User: What surface does this 69-residue minibinder cover on its target, a Thermoprotei protein containing a polynucleotide kinase (PNKP) phosphatase domain?

Target: MLAACFDIDGVLIDNTIRLKKCLEIVGVKAIEELSGESKSLFWKLFLSERFLSLDRPRPLGISYVYRAVNKGYKVVIVTGRPERLREATINQLNEFRISFDEIYFRRDNDFRKDFVVKPEIIRMLTYKYDFKEFHDDEEEILRRIAHFIKNAEFYHHKPNKVVLLNNLLQWSE

Starting binder: METPEEKIEKLIPTFEFLIDLLFDKIKEIIDNSGDEEDAEEKVQELIREVFAVMPELAEEVIEKIRKQQ

Predicted structure:
């Protein structure tokens, strides 16, 4: 089945209000300033249901979902959000009328970086899906996927812009 | 099994919703920016990027509507 793969945060959903709120609670200005207990508290708050309602739909990312549907692709979501957020996340996506065929989450006890977890999930899905598009806001994740998927387009989502990363194939050789 | 025509018909109301989301996002950018020049640049970039994606969808929707008549 032909498919397009989408991340949630930074692609379909703008989480900057939730991010700012959680940073304010722990007393720092940027995620890079997190250390020790402030880092632990931040991730506990950020990956909780408590502040999910602060998120907003991201129309640029959602427009690419509609484009993928119009191409006849299955829409497969692969998120670094933990499995315990499944119900709240699906409710959020439905509220924003974001259409999808399947959704995959990080396991609750898997604390590895997104650039390890997401490519691992995607690799396991290649037996079912012929992925033609990848959409993520982290370039490193796209570079990792490009190591094992060669016939796809890689879209790097920035706040108000989307960049097609053509050089990944040349670089990843 | 959904036909391409059935998919397109569902997309027409979706364009209206997507435009509403776009206006909401534009308002958010303006409200959260302390610099009018920076806000204008971000809004122009967003409109251009969404418009580039939307005309492709609009063309397909229009063509499918014409075939149904």
């Amino acid at each position: 089945m032909l498919a397009a793969c989408f991340d949630i945060d930074g692609v379909l959903i703008d989480n900057t209000i939730r991010l700012k709120k959680c940073l304010e609670i722990v007393g720092v200005k940027a995620i890079e300033e997190l250390s020790g207990e402030s880092k632990s508290l931040f991730w506990k708050l950020f990956l909780s249901e408590r502040f999910l309602s602060l998120d907003r739909p991201r129309p640029l990312g959602i427009s690419y979902v509609y484009r993928a549907v119009n191409k006849g692709y299955k829409v497969v979501i692969v998120t670094g959000r933990p499995e315990r957020l499944r119900e709240a996340t699906i409710n959020q996506l439905n509220e924003f009328r974001i259409s999808f065929d399947e959704i995959y989450f990080r396991r609750d006890n898997d604390f590895r970086k997104d650039f390890v977890v997401k490519p691992e999930i995607i690799r396991m899905l290649t037996y079912k899906y012929d992925f033609k598009e990848f959409h993520d806001d982290e370039e490193e994740i796209l570079r990792r996927i490009a190591h094992f998927i060669k016939n796809a387009e890689f879209y790097h989502h920035k706040p108000n812009k989307v960049v097609l990363l053509n050089n990944l194939l040349q670089w990843s050789e | 099994m959904e036909t391409p025509e059935e998919k397109i018909e569902k997309l027409i109301p979706t364009f209206e919703f997507l435009i509403d989301l776009l206006f909401d996002k534009i308002k958010e950018i303006i409200d959260n920016s302390g610099d009018e020049e920076d806000a204008e640049e971000k809004v122009q970039e967003l409109i251009r990027e969404v418009f580039a994606v939307m005309p492709e969808l609009a063309e397909e929707v229009i063509e499918k509507i014409r075939k149904q008549q």

Model: It covers the target helix running from P59 to N70 and the neighbouring loops. The binder's first helix lays L18 against target P59, S63 and Y66, while its second places V50 and V53 against target L60, S63, Y64 and R67. All structures and binding outcomes here are computer predictions, not measurements.

User: Does L21W/E45V/L57M favour binding or disfavour it?

Model: It strongly disfavours predicted binding, and no reliable pose emerges. Binder L21 originally rests on target P57, E45 meets target N160 and K161, and L57 has no steady partner. Tryptophan may be too bulky, or valine a poor neighbour for lysine, but the trial cannot separate them.

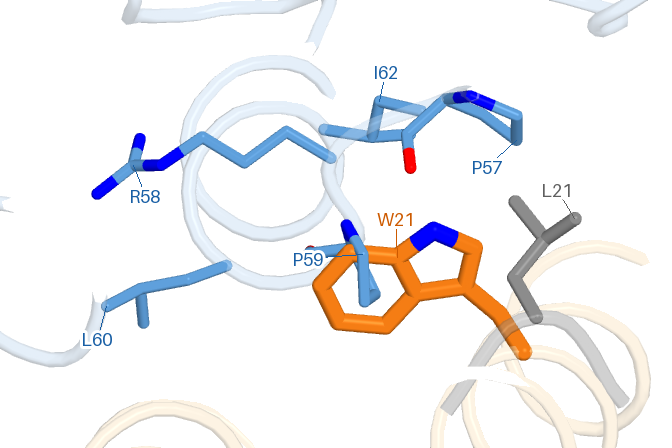
L21W, overlaid on the earlier pose near target P57, P59 and I62, with the old side chain gray, the new one orange and target residues blue. In every panel, a dashed line is a polar contact in that particular model; the text counts only contacts that most of the models share.

User: L22Q/V50N: keep or toss?

Model: Toss; predicted binding worsens sharply, without a dependable pose. Binder L22 only grazes target P59, and V50 touches target L60. Both replacements make hydrophobic side chains polar, which might disturb the interface or the binder's own core.

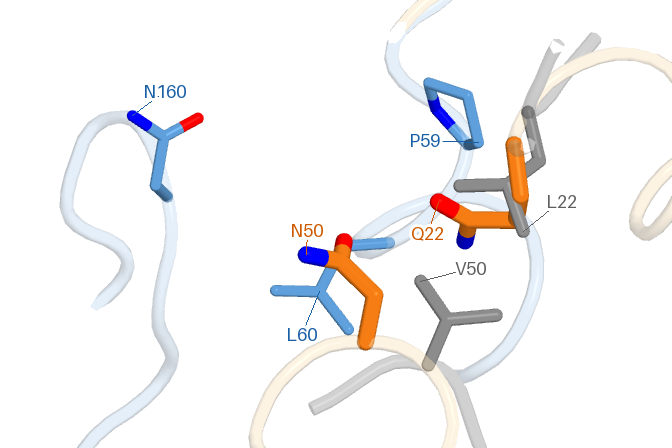
V50N and L22Q near target P59, L60 and N160.

User: Will L21F/K42H/L57Q let the binder engage the target more strongly?

Model: No, far less strongly in the model, which cannot place it reliably. Of these binder residues, only L21 has a firm contact, with target P57; K42 just brushes target N160. An aromatic ring at 21 is again a suspect, though position 57 also changes both times.

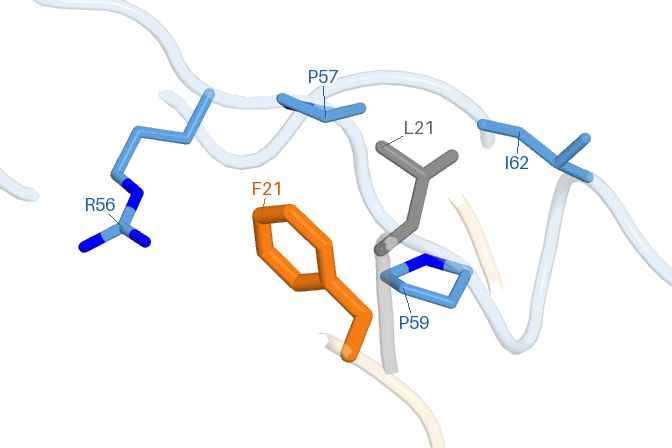
L21F beside target P57, P59 and I62.

User: What does K25M/I29T/E60T do to predicted binding?

Model: Decline. It is steep, with no trustworthy pose. Methionine cannot keep binder K25's salt bridge to target D14, but the cause may lie elsewhere. Binder I29 only skims target N160, E60 has no steady contact, and threonine suits helices poorly.

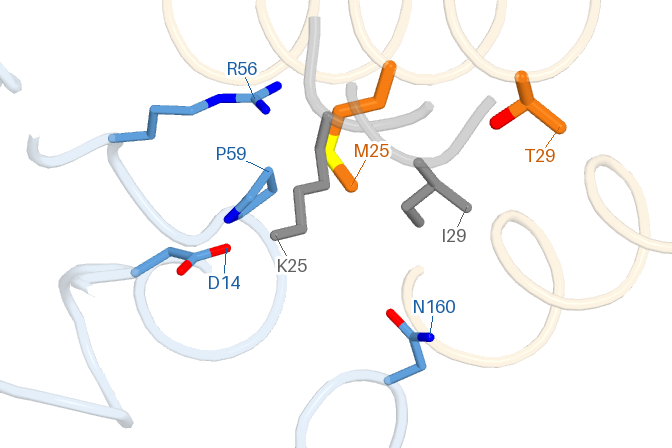
K25M and I29T near target D14, P59 and N160.

User: Does L18V/K42N help binding or hinder it?

Model: Neither, the prediction suggests, so the starting design remains the current lead. The smaller valine keeps target S63 and Y66 but gives up P59, which binder L21 now reaches along with target I62. Binder position 42 still just brushes target N160.

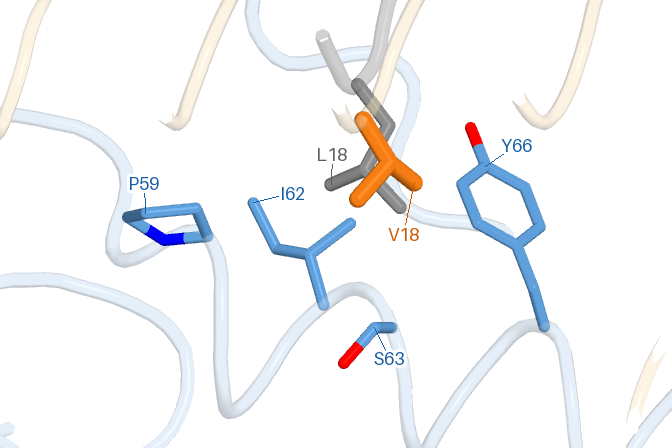
L18V facing target P59, S63 and Y66.

User: Keep or toss K7L/L18I?

Model: Keep; predicted binding improves, making this the current lead. Isoleucine holds target S63 and Y66 and releases P59. Binder L21 gains target P59 and I62, and binder F17 gains target Y66. Valine produces the same shifts, and binder position 7 has no steady contact before or after, so contacts leave the gain unexplained.

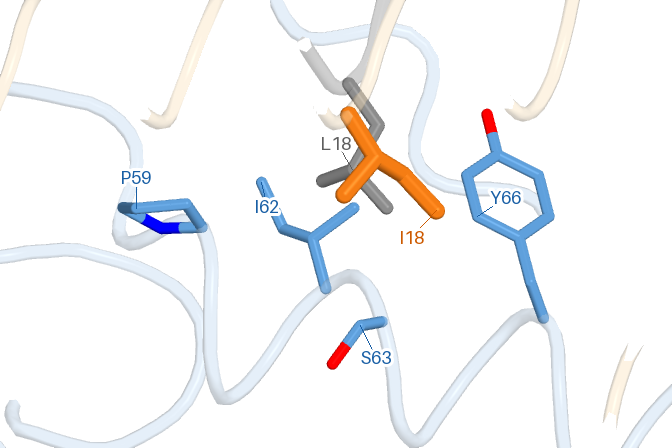
L18I facing target P59, S63 and Y66.

User: Will F17H/K25E/E60Q make the binder hold more strongly?

Model: Yes, more strongly by prediction, and all three carry forward. Like phenylalanine, binder H17 lies against target Y66 and R97, but its polar ring also hydrogen-bonds to Y66 and the backbone of target F96. Reversing the charge at binder 25 trades a salt bridge with target D14 for one with R56, despite D14's nearby negative charge. Binder position 60, by now touching target N70, keeps that contact. The new polar pairings plausibly help, though none is isolated.

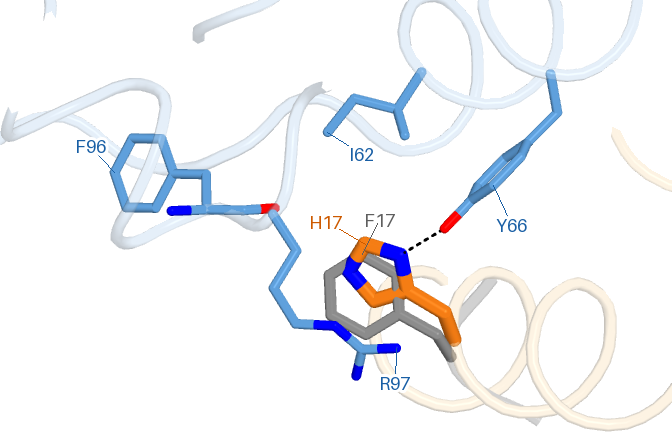
F17H among target Y66, F96 and R97.

User: A verdict on the modelled effect of E25P/E56Q/Q60H?

Model: Decline. The drop is large and the pose uncertain. Binder E25 and E56 lose the charges that pair with target R56 and R67 respectively, and proline probably disrupts the first helix. Histidine's effect beside target N70 cannot be separated out.

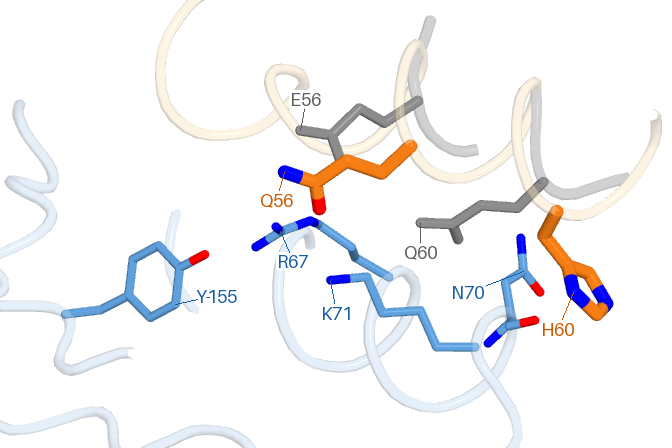
E56Q and Q60H, overlaid on the earlier pose near target R67, N70 and K71.

User: Is E28D/I29K/V50Y favourable or unfavourable for binding?

Model: Very unfavourable in the model, with no credible pose. In the current lead, binder E28 forms a salt bridge with target R56, which aspartate may be too short to reach. Tyrosine could crowd target L60, where binder V50 sits, and lysine at 29 could unsettle the binder's core.

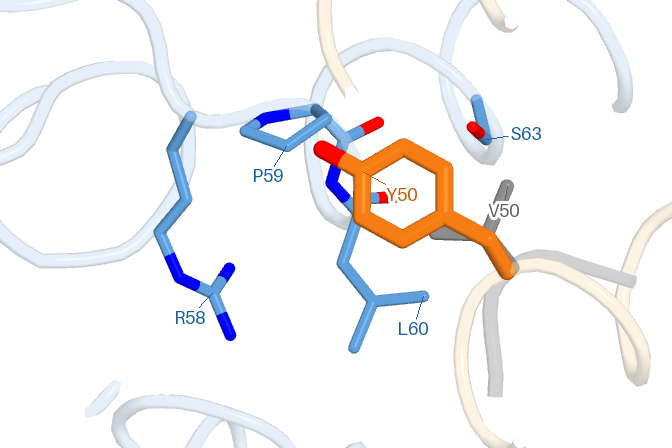
V50Y, overlaid on the earlier pose near target P59, L60 and S63.

User: Should I keep or toss I18V/L22P?

Model: Toss; predicted binding falls drastically and the pose becomes unreliable. Binder I18 meets target S63 and Y66, while L22 only grazes target P59. Since valine at 18 is tolerated in an earlier trial, the likelier cause is proline breaking the helix.

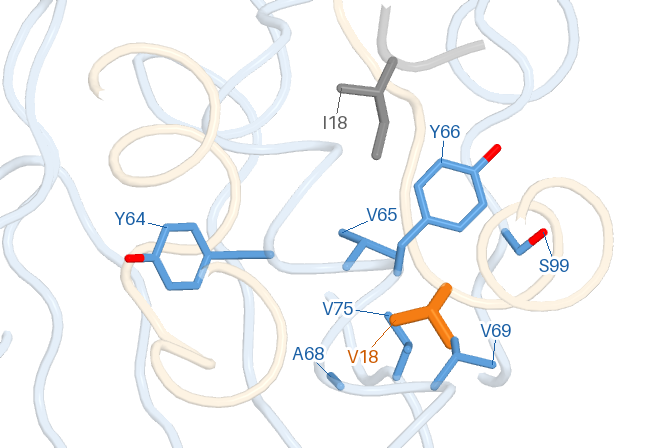
I18V, overlaid on the earlier pose, with target Y64, V65, Y66 and V69 drawn.

User: Will E28Y/K42Q/L57I strengthen the binder's grip?

Model: Yes, the predicted grip is stronger, and this becomes the current lead. Binder Y28 gives up the salt bridge but lies against target R56 and I17, apparently a good setting for a broad ring. Q42 turns a glancing contact with target N160 into an amide hydrogen bond. Binder I57 keeps the contacts leucine has by now with target Y66 and R67. Credit belongs to the set.

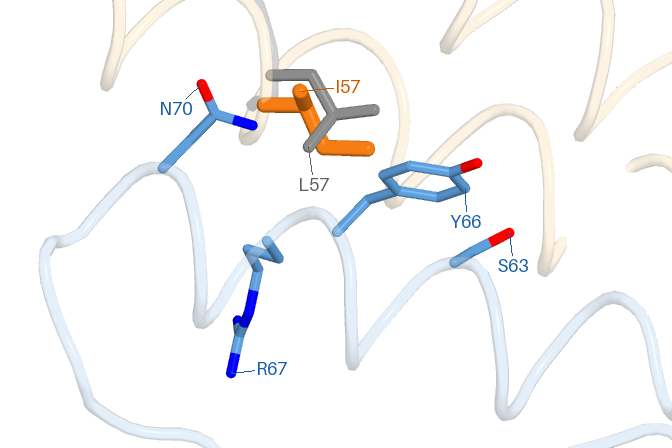
L57I beside target Y66, R67 and N70.

User: Give a verdict on P13A/I62A's predicted effect on binding.

Model: Improvement. Both replacements carry forward, although neither alanine steadily touches the target. Binder P13 only skims target R97, and binder I62 has no steady partner. Elsewhere, binder I57 reaches target N70 and binder K64 hydrogen-bonds to it. The effect seems indirect, perhaps through a more regular helix without proline.

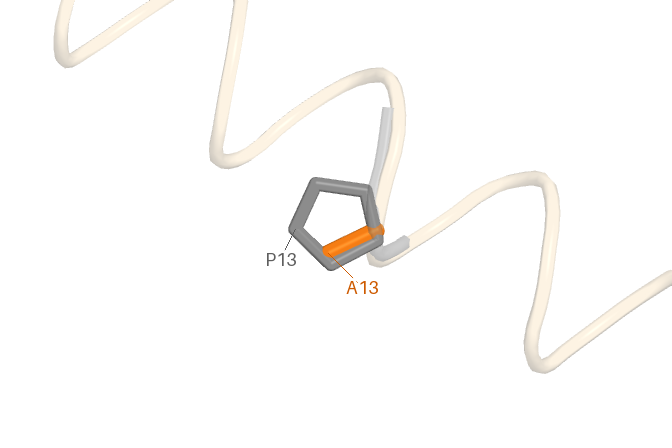
P13A, with no target residue close enough to draw.

User: Does V50S/Q60E favour binding or work against it?

Model: Neither, it seems from the model, so the current lead stands. Serine nearly loses target L60, but binder L46 moves against it, perhaps compensating. Binder position 60 touches target N70 and K71 either way. Polarity at 50 is therefore not enough to explain the earlier asparagine result.

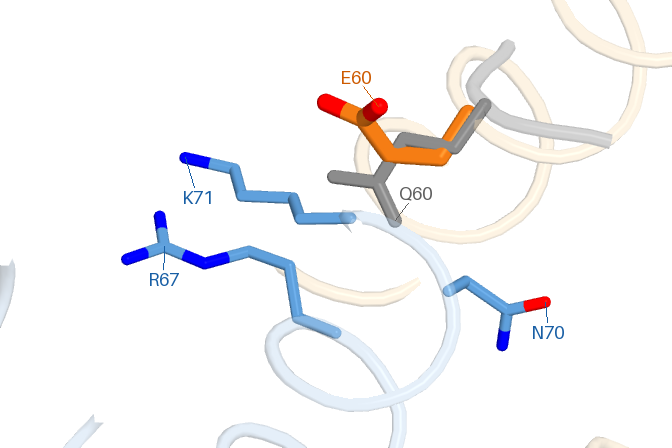
Q60E near target R67, N70 and K71.

User: H17Y/L21Y: keep or toss, binding-wise?

Model: Toss; predicted binding worsens. Binder Y17 hydrogen-bonds to target R97 but loses histidine's links to target Y66 and F96. Binder Y21 retains target P57, P59 and I62 and picks up the F96 backbone hydrogen bond. A ring can thus fit at 21, and losing Y66 may be the greater cost.

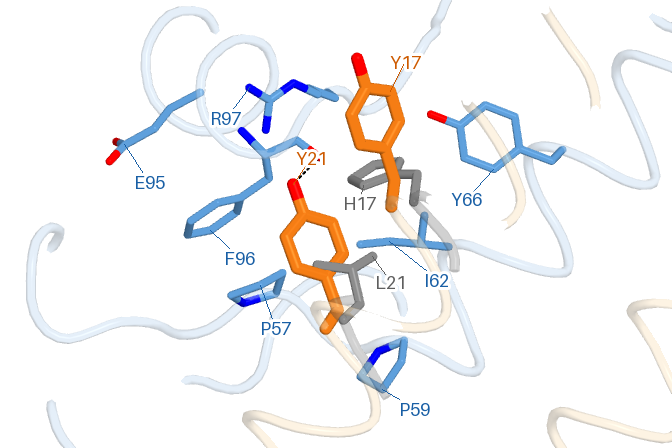
L21Y and H17Y among target P59, I62, Y66, F96 and R97.

User: Will S33N/E56D tighten binding?

Model: No, predicted binding is about as strong, and neither replacement is retained. Binder loop position 33 has no steady contact either way. Binder D56 preserves the salt bridge to target R67, suggesting that either acid can reach it.

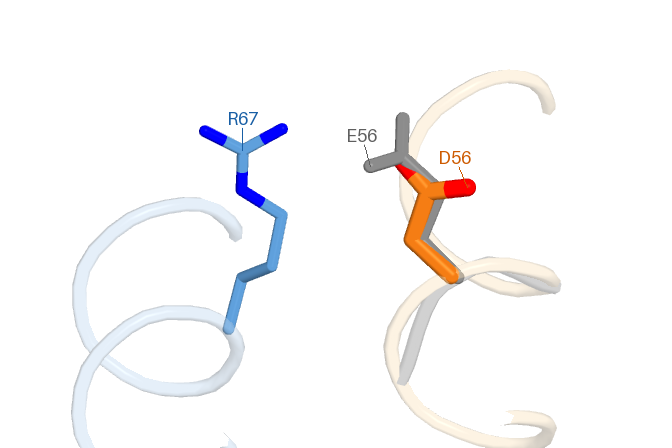
E56D beside target R67.

User: Which design comes out best, and what does this target want?

Model: The best carries K7L/P13A/F17H/L18I/K25E/E28Y/K42Q/L57I/E60Q/I62A. It has a confidently modelled interface and is predicted to bind far better than the start.

Final binder: METPEELIEKLIATFEHIIDLLFDEIKYIIDNSGDEEDAEEQVQELIREVFAVMPEIAEQVAEKIRKQQ

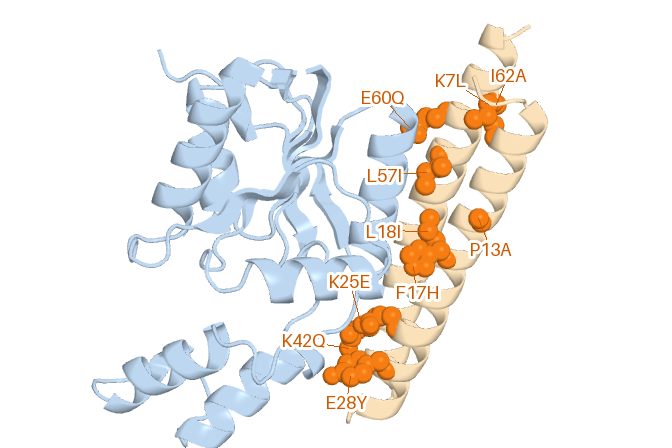
The final complex, with the target pale blue, the binder pale orange and changed side chains as orange spheres.

The predictions favour aliphatic side chains along the target's central helix: binder I18, L21, V53 and I57 cover P59, I62, S63, Y66 and R67. Around them, they favour binder H17 for hydrogen bonds to target Y66 and F96, E25 and Y28 against target R56, and an acid at 56 for target R67. Binder Q42, E45 and E49 meet target N160 to V162, while Q60 and K64 meet target N70. A small side chain suffices at binder 50.

Most replacements come in groups, so the cautions are inferences: avoid prolines within the first helix, aromatics at binder 21, larger residues at 50, and polar replacements for binder L22 and I29.